# Redesigning an antibody against a bacterial ferredoxin

The target, a bacterial ferredoxin: MSTTMSPEMKQCLANCMECHRICTETAAHVLHGGHVHSEAKHLIALLDCAQICGLHADFMARRSPHHTHLAKECAEICNACADLCEEHADPDGEMAACAKACRTCAQTCMAMSH

The starting antibody Fv: VH: QVQLVQSGAEVKKPGSSVKVSCKASGGSFVNHLISWVRQAPGQGLEWMGWILIYYGSKNYAQKFQGRVIITADESSNTAYMELNSLKSEDTAVYYCAKRGYINDSNGVPYYSPGFVIWGQGTMVTVSS VL: DIVLTQTPLSLPVSLGDQASISCRSSQSLLDSDGDNYLHWYLQKPGQSPKLLIYKASNRLSGVPDRFSGSGSGTDFTLKISRVEAEDLGVYFCSQRGPGRRYTFGAGTKLELK

The site is a helical surface of the target, where Ala45, Ile77, Ala80, Leu84 and Met110 lie among acidic Glu76, Asp83, Glu86 and Glu87 and basic Lys41, Lys100 and Arg103. Numbering is sequential along each chain.

All structures and outcomes here are computed, not measured. Each step mutates the incumbent, the best design so far, and is compared with it.

## Step 1

Heavy-chain Leu33 (CDR-H1) rests on target Asp83, and heavy-chain Tyr111 (CDR-H3) on target Asn79. How does mutating both to Gly alter the interaction?

Result: The predicted interaction is diminished, and the antibody cannot be placed reliably. Glycine probably leaves gaps and loosens the loops, though either mutation could be responsible.

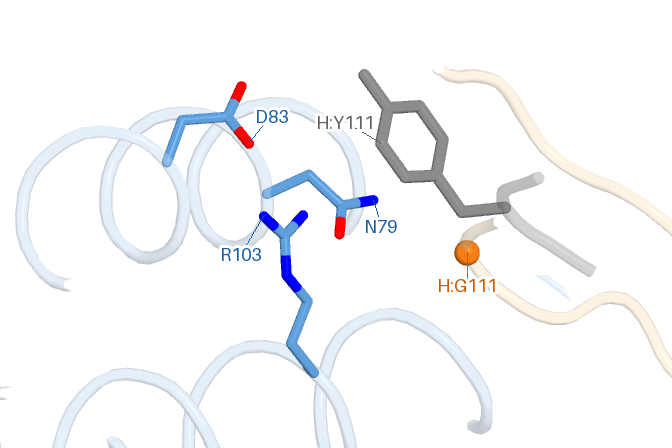
Heavy-chain Tyr111 to Gly near target Asn79, Asp83 and Arg103, with the old side chain gray, the new residue orange and the target blue. Each close-up shows one of several predicted models, with close polar atoms joined by dashes; the description keeps to bonds found in a majority of the models.

## Step 2

Light-chain Arg100 (CDR-L3) only grazes target Glu87. Can Arg100 to Leu be regarded as beneficial?

Result: Yes, it is predicted to be beneficial, and the mutation is kept. Leu100 lies against target Asp83 and Glu86. Acidic side chains have nonpolar stems, and covering them seems worth more than a poorly engaged positive charge.

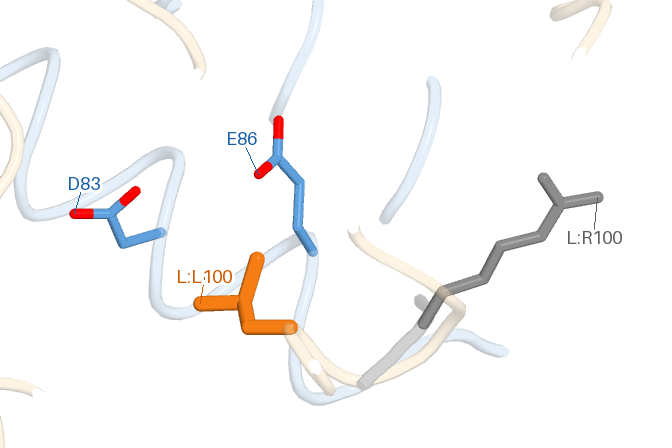
Light-chain Arg100 to Leu by target Asp83 and Glu86, with the old binder overlaid on the new pose.

## Step 3

Light-chain Ser32 (CDR-L1) brushes target Lys100. Is the Ser32 to Leu variant better, worse or the same?

Result: About the same in predicted binding, so the incumbent stays. Leu32 finds no lasting contact, suggesting that this edge offers it little to bury against.

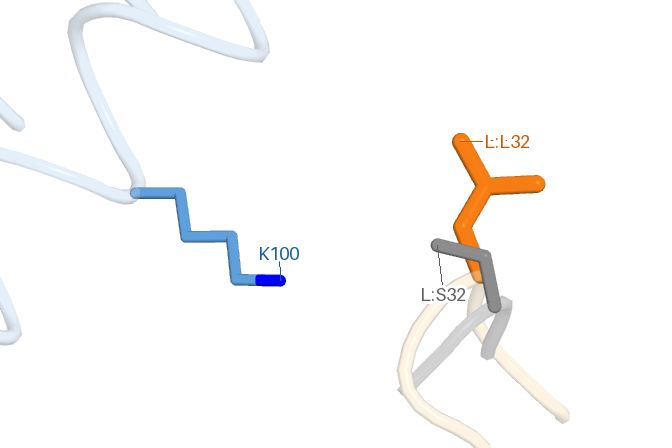
Light-chain Ser32 to Leu near target Lys100.

## Step 4

In heavy-chain CDR-H2, Tyr55 covers target Lys41, Ile44, Ala45 and Leu84 and hydrogen-bonds to Asp48. Heavy-chain Tyr54 and Asn59 skim target Lys41 and Glu87, respectively. What is the impact of Tyr54 to Asp, Tyr55 to Trp and Asn59 to Tyr?

Result: Predicted binding strength falls sharply, and no dependable pose emerges. Tryptophan may overfill the Tyr55 site, but the mutations cannot be judged separately.

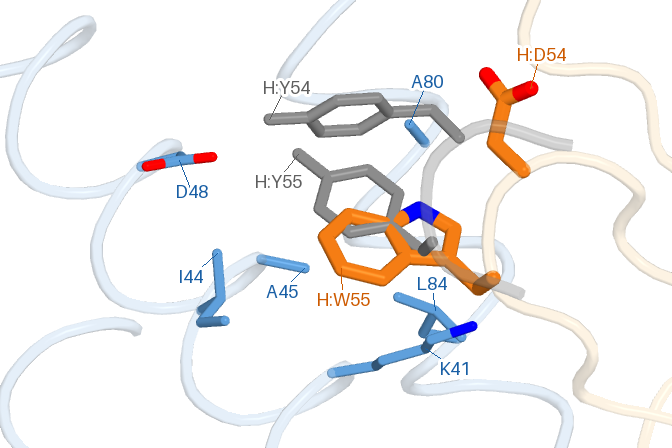
Heavy-chain Tyr55 to Trp and Tyr54 to Asp near target Lys41, Ile44, Ala45, Asp48 and Leu84.

## Step 5

Heavy-chain Tyr101 (CDR-H3) hydrogen-bonds to target Asn79 and leans on Met110, while heavy-chain Leu33 meets target Asp83. How do Leu33 to Tyr and Tyr101 to Gln alter the interaction?

Result: The modelled interaction is greatly diminished, and the pose is uncertain. Crowding at position 33 or the missing ring at 101 could explain this.

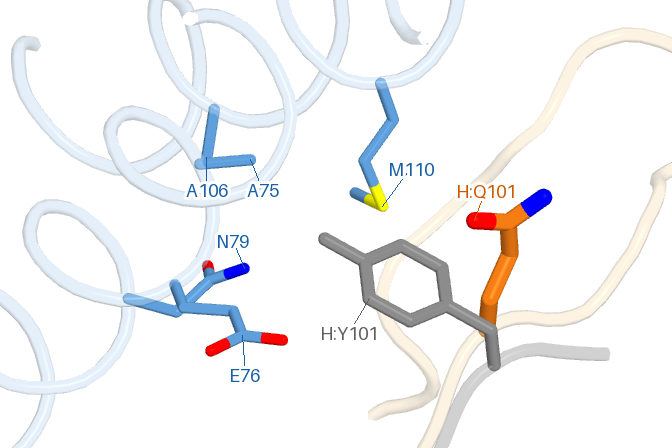
Heavy-chain Tyr101 to Gln near target Asn79 and Met110.

## Step 6

Heavy-chain Leu52 (CDR-H2) sits against target Leu84. Is Leu52 to Val beneficial?

Result: No, it is predicted to be strongly detrimental. Val52 hardly reaches Leu84, and new hydrogen bonds elsewhere do not compensate. This hydrophobic contact appears to need a longer side chain.

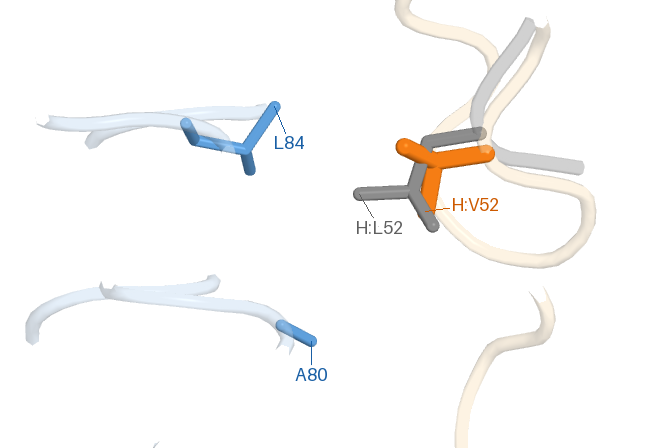
Heavy-chain Leu52 to Val near target Ala80 and Leu84.

## Step 7

Heavy-chain Tyr55 spans target Lys41, Ile44, Ala45, Asp48 and Leu84. Is Tyr55 to Leu better, worse or the same?

Result: Worse, by prediction. Leu55 keeps Lys41, Ile44 and Ala45 but loses Leu84 and the Asp48 hydrogen bond, which heavy-chain Tyr54 takes over. Tyrosine's flat ring probably fits this patch more fully.

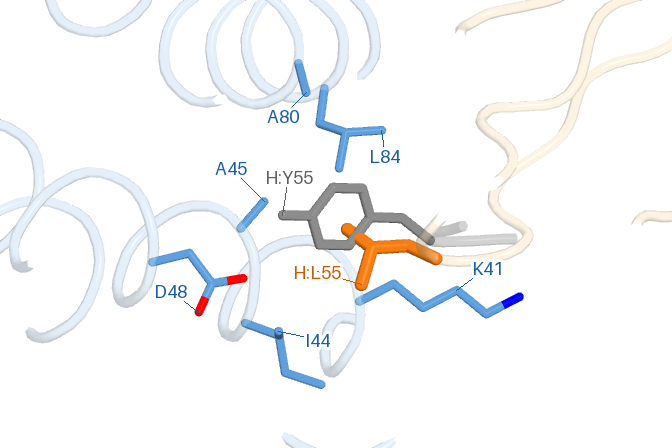
Heavy-chain Tyr55 to Leu amid target Lys41, Ile44, Ala45, Asp48 and Leu84.

## Step 8

Heavy-chain Pro109 (CDR-H3) touches target Met110 and makes a backbone hydrogen bond to Gln107. Light-chain Ser32 and Asp33 graze target Lys100. What is the impact of Pro109 to His, Ser32 to Trp and Asp33 to Glu?

Result: Computed binding strength drops steeply. Yet His109 keeps proline's contacts and adds target His114, Trp32 meets Lys100, and Glu33 forms a salt bridge with it. These contacts do not explain the loss.

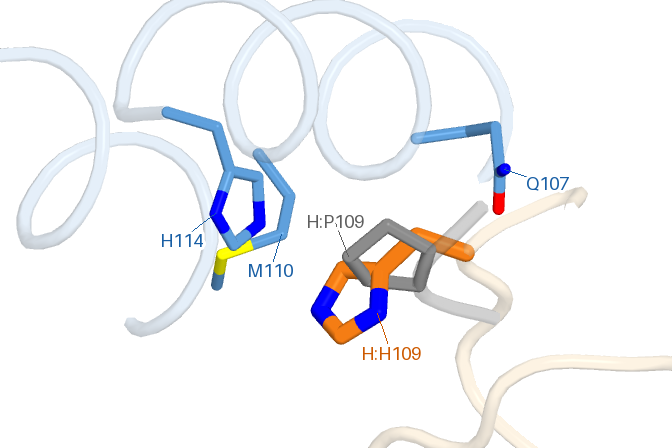
Heavy-chain Pro109 to His by target Gln107, Met110 and His114.

## Step 9

Heavy-chain Asn31 (CDR-H1) hydrogen-bonds to target Glu76, while heavy-chain Leu33 and Tyr111 contact target Asp83 and Asn79. How do Asn31 to Thr, Leu33 to His and Tyr111 to Val alter the interaction?

Result: The predicted interaction is diminished. Each new residue keeps its partner, but the Glu76 hydrogen bond disappears, as do those from heavy-chain Tyr101 and Pro109. That may account for the decline.

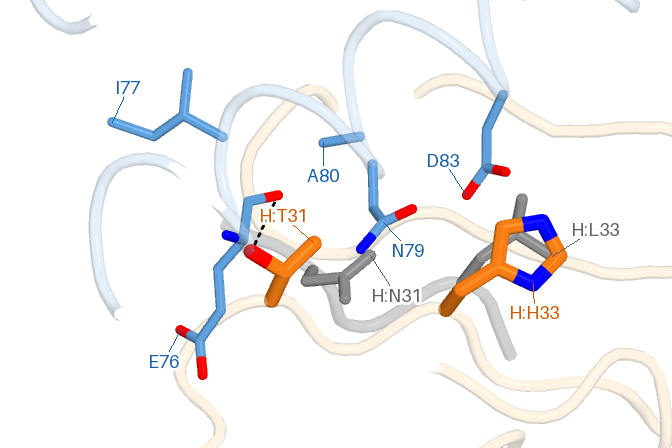
Heavy-chain Asn31 to Thr and Leu33 to His near target Glu76 and Asp83.

## Step 10

Heavy-chain Leu33 lies against target Asp83. Can Leu33 to Phe, on its own, be regarded as beneficial?

Result: No, it is predicted to be highly detrimental. Phe33 still touches Asp83, but the pose shifts and light-chain Leu100 loses target Glu86. With Gly, Tyr and His also appearing in losing variants, the space seems suited to leucine's size and shape.

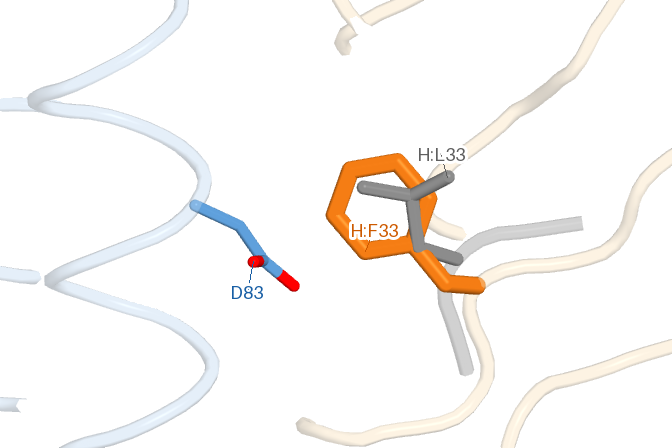
Heavy-chain Leu33 to Phe beside target Asp83.

## Step 11

Heavy-chain Asn31 bonds to target Glu76, while heavy-chain Tyr54 and Tyr110 lightly touch target Lys41 and Gln107. Is a variant with Asn31 to Thr, Tyr54 to Trp and Tyr110 to Glu better, worse or the same?

Result: Worse in the model. Trp54 gains target Ile44 and a backbone hydrogen bond to Lys41, while Glu110 stays marginal. Thr31 only skims Glu76 and Ala80, and heavy-chain Ser28 and Val30 lose their contacts, so a loosened CDR-H1 is a plausible cause.

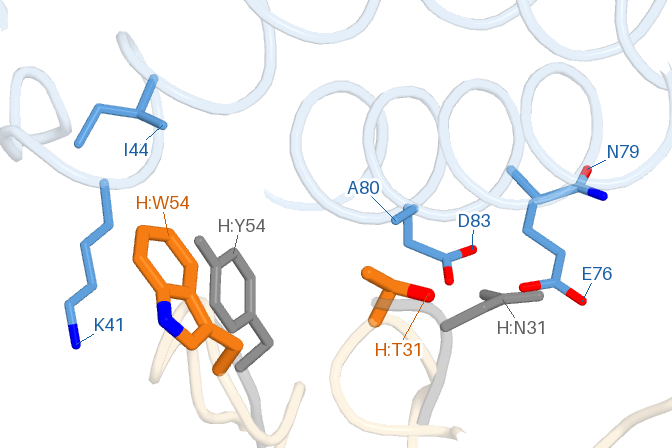
Heavy-chain Asn31 to Thr and Tyr54 to Trp near target Lys41, Ile44, Glu76 and Ala80.

## Step 12

Heavy-chain Tyr101 engages target Asn79 and Met110. Light-chain Gly99 brushes target Glu86 and Glu87, and light-chain Leu100 covers target Asp83 and Glu86. What is the impact of Tyr101 to Gly, Gly99 to Gln and Leu100 to Met?

Result: Predicted binding strength decreases. Gln99 gains a backbone hydrogen bond with Glu86 and contact with Glu87. However, Gly101 gives up Asn79, Met100 gives up Asp83, and CDR-H1 loses packing, which together probably outweigh the gains.

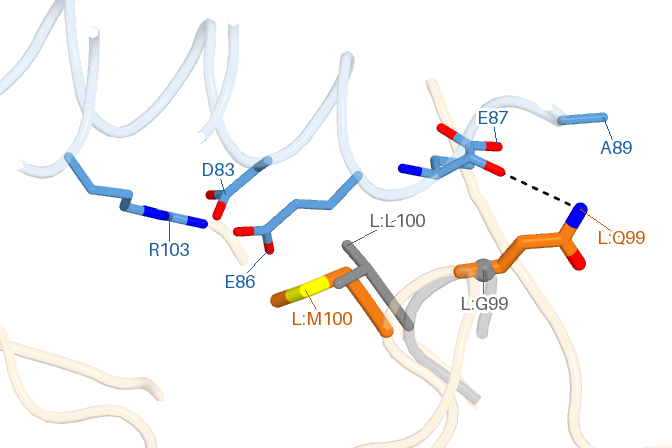
Light-chain Leu100 to Met and Gly99 to Gln by target Asp83, Glu86 and Glu87.

## Step 13

Heavy-chain Val30 (CDR-H1) contacts target Glu76 and Ile77, and heavy-chain Pro109 contacts target Gln107 and Met110. How do Val30 to Ile and Pro109 to Leu alter the interaction?

Result: The predicted interaction is enhanced, and both mutations are kept. Ile30 has no stable contact and Leu109 retains just the backbone bond to Gln107. The benefit may be indirect, since heavy-chain Asn31, Leu52 and Gly56 newly engage target Glu73, Ala80 and Lys41, respectively.

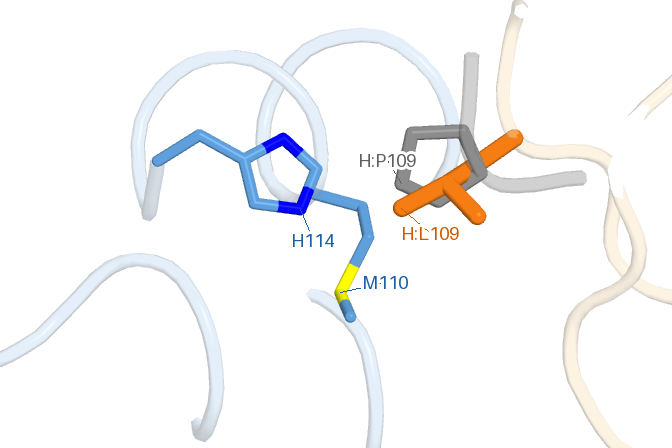
Heavy-chain Pro109 to Leu near target Met110 and His114.

## Step 14

Heavy-chain Asn31 hydrogen-bonds to target Glu73 and Glu76, heavy-chain Leu52 covers target Ala80 and Leu84, and the heavy-chain Gly56 backbone bonds to target Lys41. Are Asn31 to Trp, Leu52 to Ile and Gly56 to Tyr beneficial together?

Result: No, they are predicted to be inconsequential, and the incumbent stays. Trp31 spreads over Glu73, Glu76 and Ile77 but loses the Glu76 bond. Ile52 keeps only Leu84, and Tyr56 preserves the backbone bond. Gains and losses may cancel.

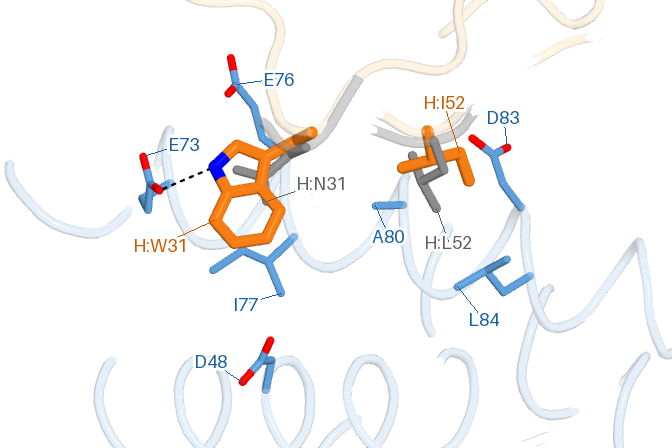
Heavy-chain Asn31 to Trp and Leu52 to Ile near target Glu73, Glu76, Ile77, Ala80 and Leu84.

## Step 15

Heavy-chain Leu52 contacts target Ala80 and Leu84, heavy-chain Ser57 grazes target Lys41, Leu84 and Glu87, and heavy-chain Asn59 hydrogen-bonds to Glu87. Is a variant with Leu52 to Met, Ser57 to Asp and Asn59 to Phe better, worse or the same?

Result: Better in predicted binding, and it becomes the incumbent. Met52 stretches across Asp83, Leu84 and Glu87, Asp57 presses against Glu87 despite their like charges, and Phe59 makes no consistent contact. Heavy-chain Ile30 now reaches target Ile77 and Ala80. Broader packing may offset the lost hydrogen bonds.

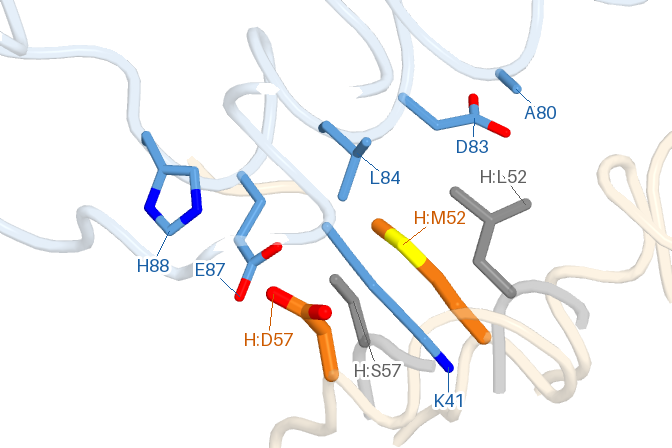
Heavy-chain Leu52 to Met and Ser57 to Asp by target Asp83, Leu84 and Glu87.

## Step 16

Heavy-chain Asp57 lies against the similarly charged target Glu87. What is the impact of Asp57 to Ser?

Result: Predicted binding strength decreases, so Asp57 stays. Ser57 only brushes target Lys41 and Leu84. Heavy-chain Tyr55 regains its bond to target Asp48, but heavy-chain Ser28 and Ile30 lose their contacts. Aspartate may support a better overall fit despite its charge.

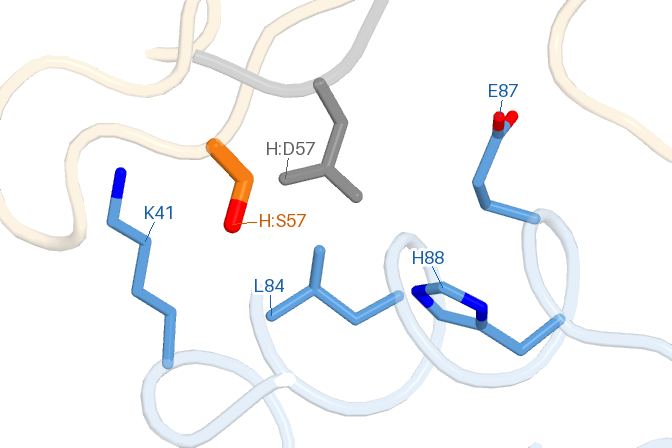
Heavy-chain Asp57 to Ser near target Lys41, Leu84 and Glu87.

## What this target wants

The best design comes from step 15: VH: QVQLVQSGAEVKKPGSSVKVSCKASGGSFINHLISWVRQAPGQGLEWMGWIMIYYGDKFYAQKFQGRVIITADESSNTAYMELNSLKSEDTAVYYCAKRGYINDSNGVLYYSPGFVIWGQGTMVTVSS VL: DIVLTQTPLSLPVSLGDQASISCRSSQSLLDSDGDNYLHWYLQKPGQSPKLLIYKASNRLSGVPDRFSGSGSGTDFTLKISRVEAEDLGVYFCSQRGPGLRYTFGAGTKLELK

It carries light-chain Arg100 to Leu and heavy-chain Val30 to Ile, Leu52 to Met, Ser57 to Asp, Asn59 to Phe and Pro109 to Leu. It is predicted to bind far better than the start, with a confidently modelled interface.

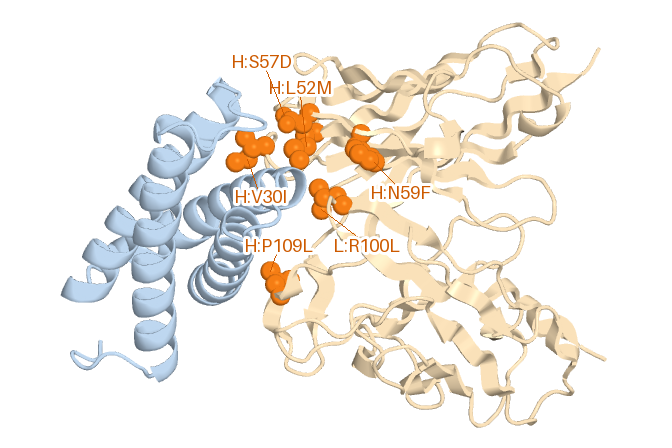
The final complex, with the target pale blue, the binder pale orange and the mutated side chains as orange spheres.

The predictions favor well-fitted packing, even against acidic residues. Single mutations support leucine at heavy-chain 33 against target Asp83, leucine at light-chain 100 by target Glu86, and tyrosine at heavy-chain 55 over target Lys41, Ala45 and Leu84. They also favor a nonpolar side chain at heavy-chain 52 long enough to reach target Leu84, and aspartate over serine at heavy-chain 57.

Combined mutations suggest, less firmly, keeping heavy-chain Tyr101 and Tyr111 around target Asn79, and heavy-chain Ile30 and Leu109 by target Ile77 and Met110.

In the heavy chain, the predictions argue against an aromatic ring at 33, a shortened side chain at 52, and glycine in place of contacting tyrosines. They also caution against judging by charge alone: a variant with a new salt bridge can fare worse, and one with neighboring like charges better.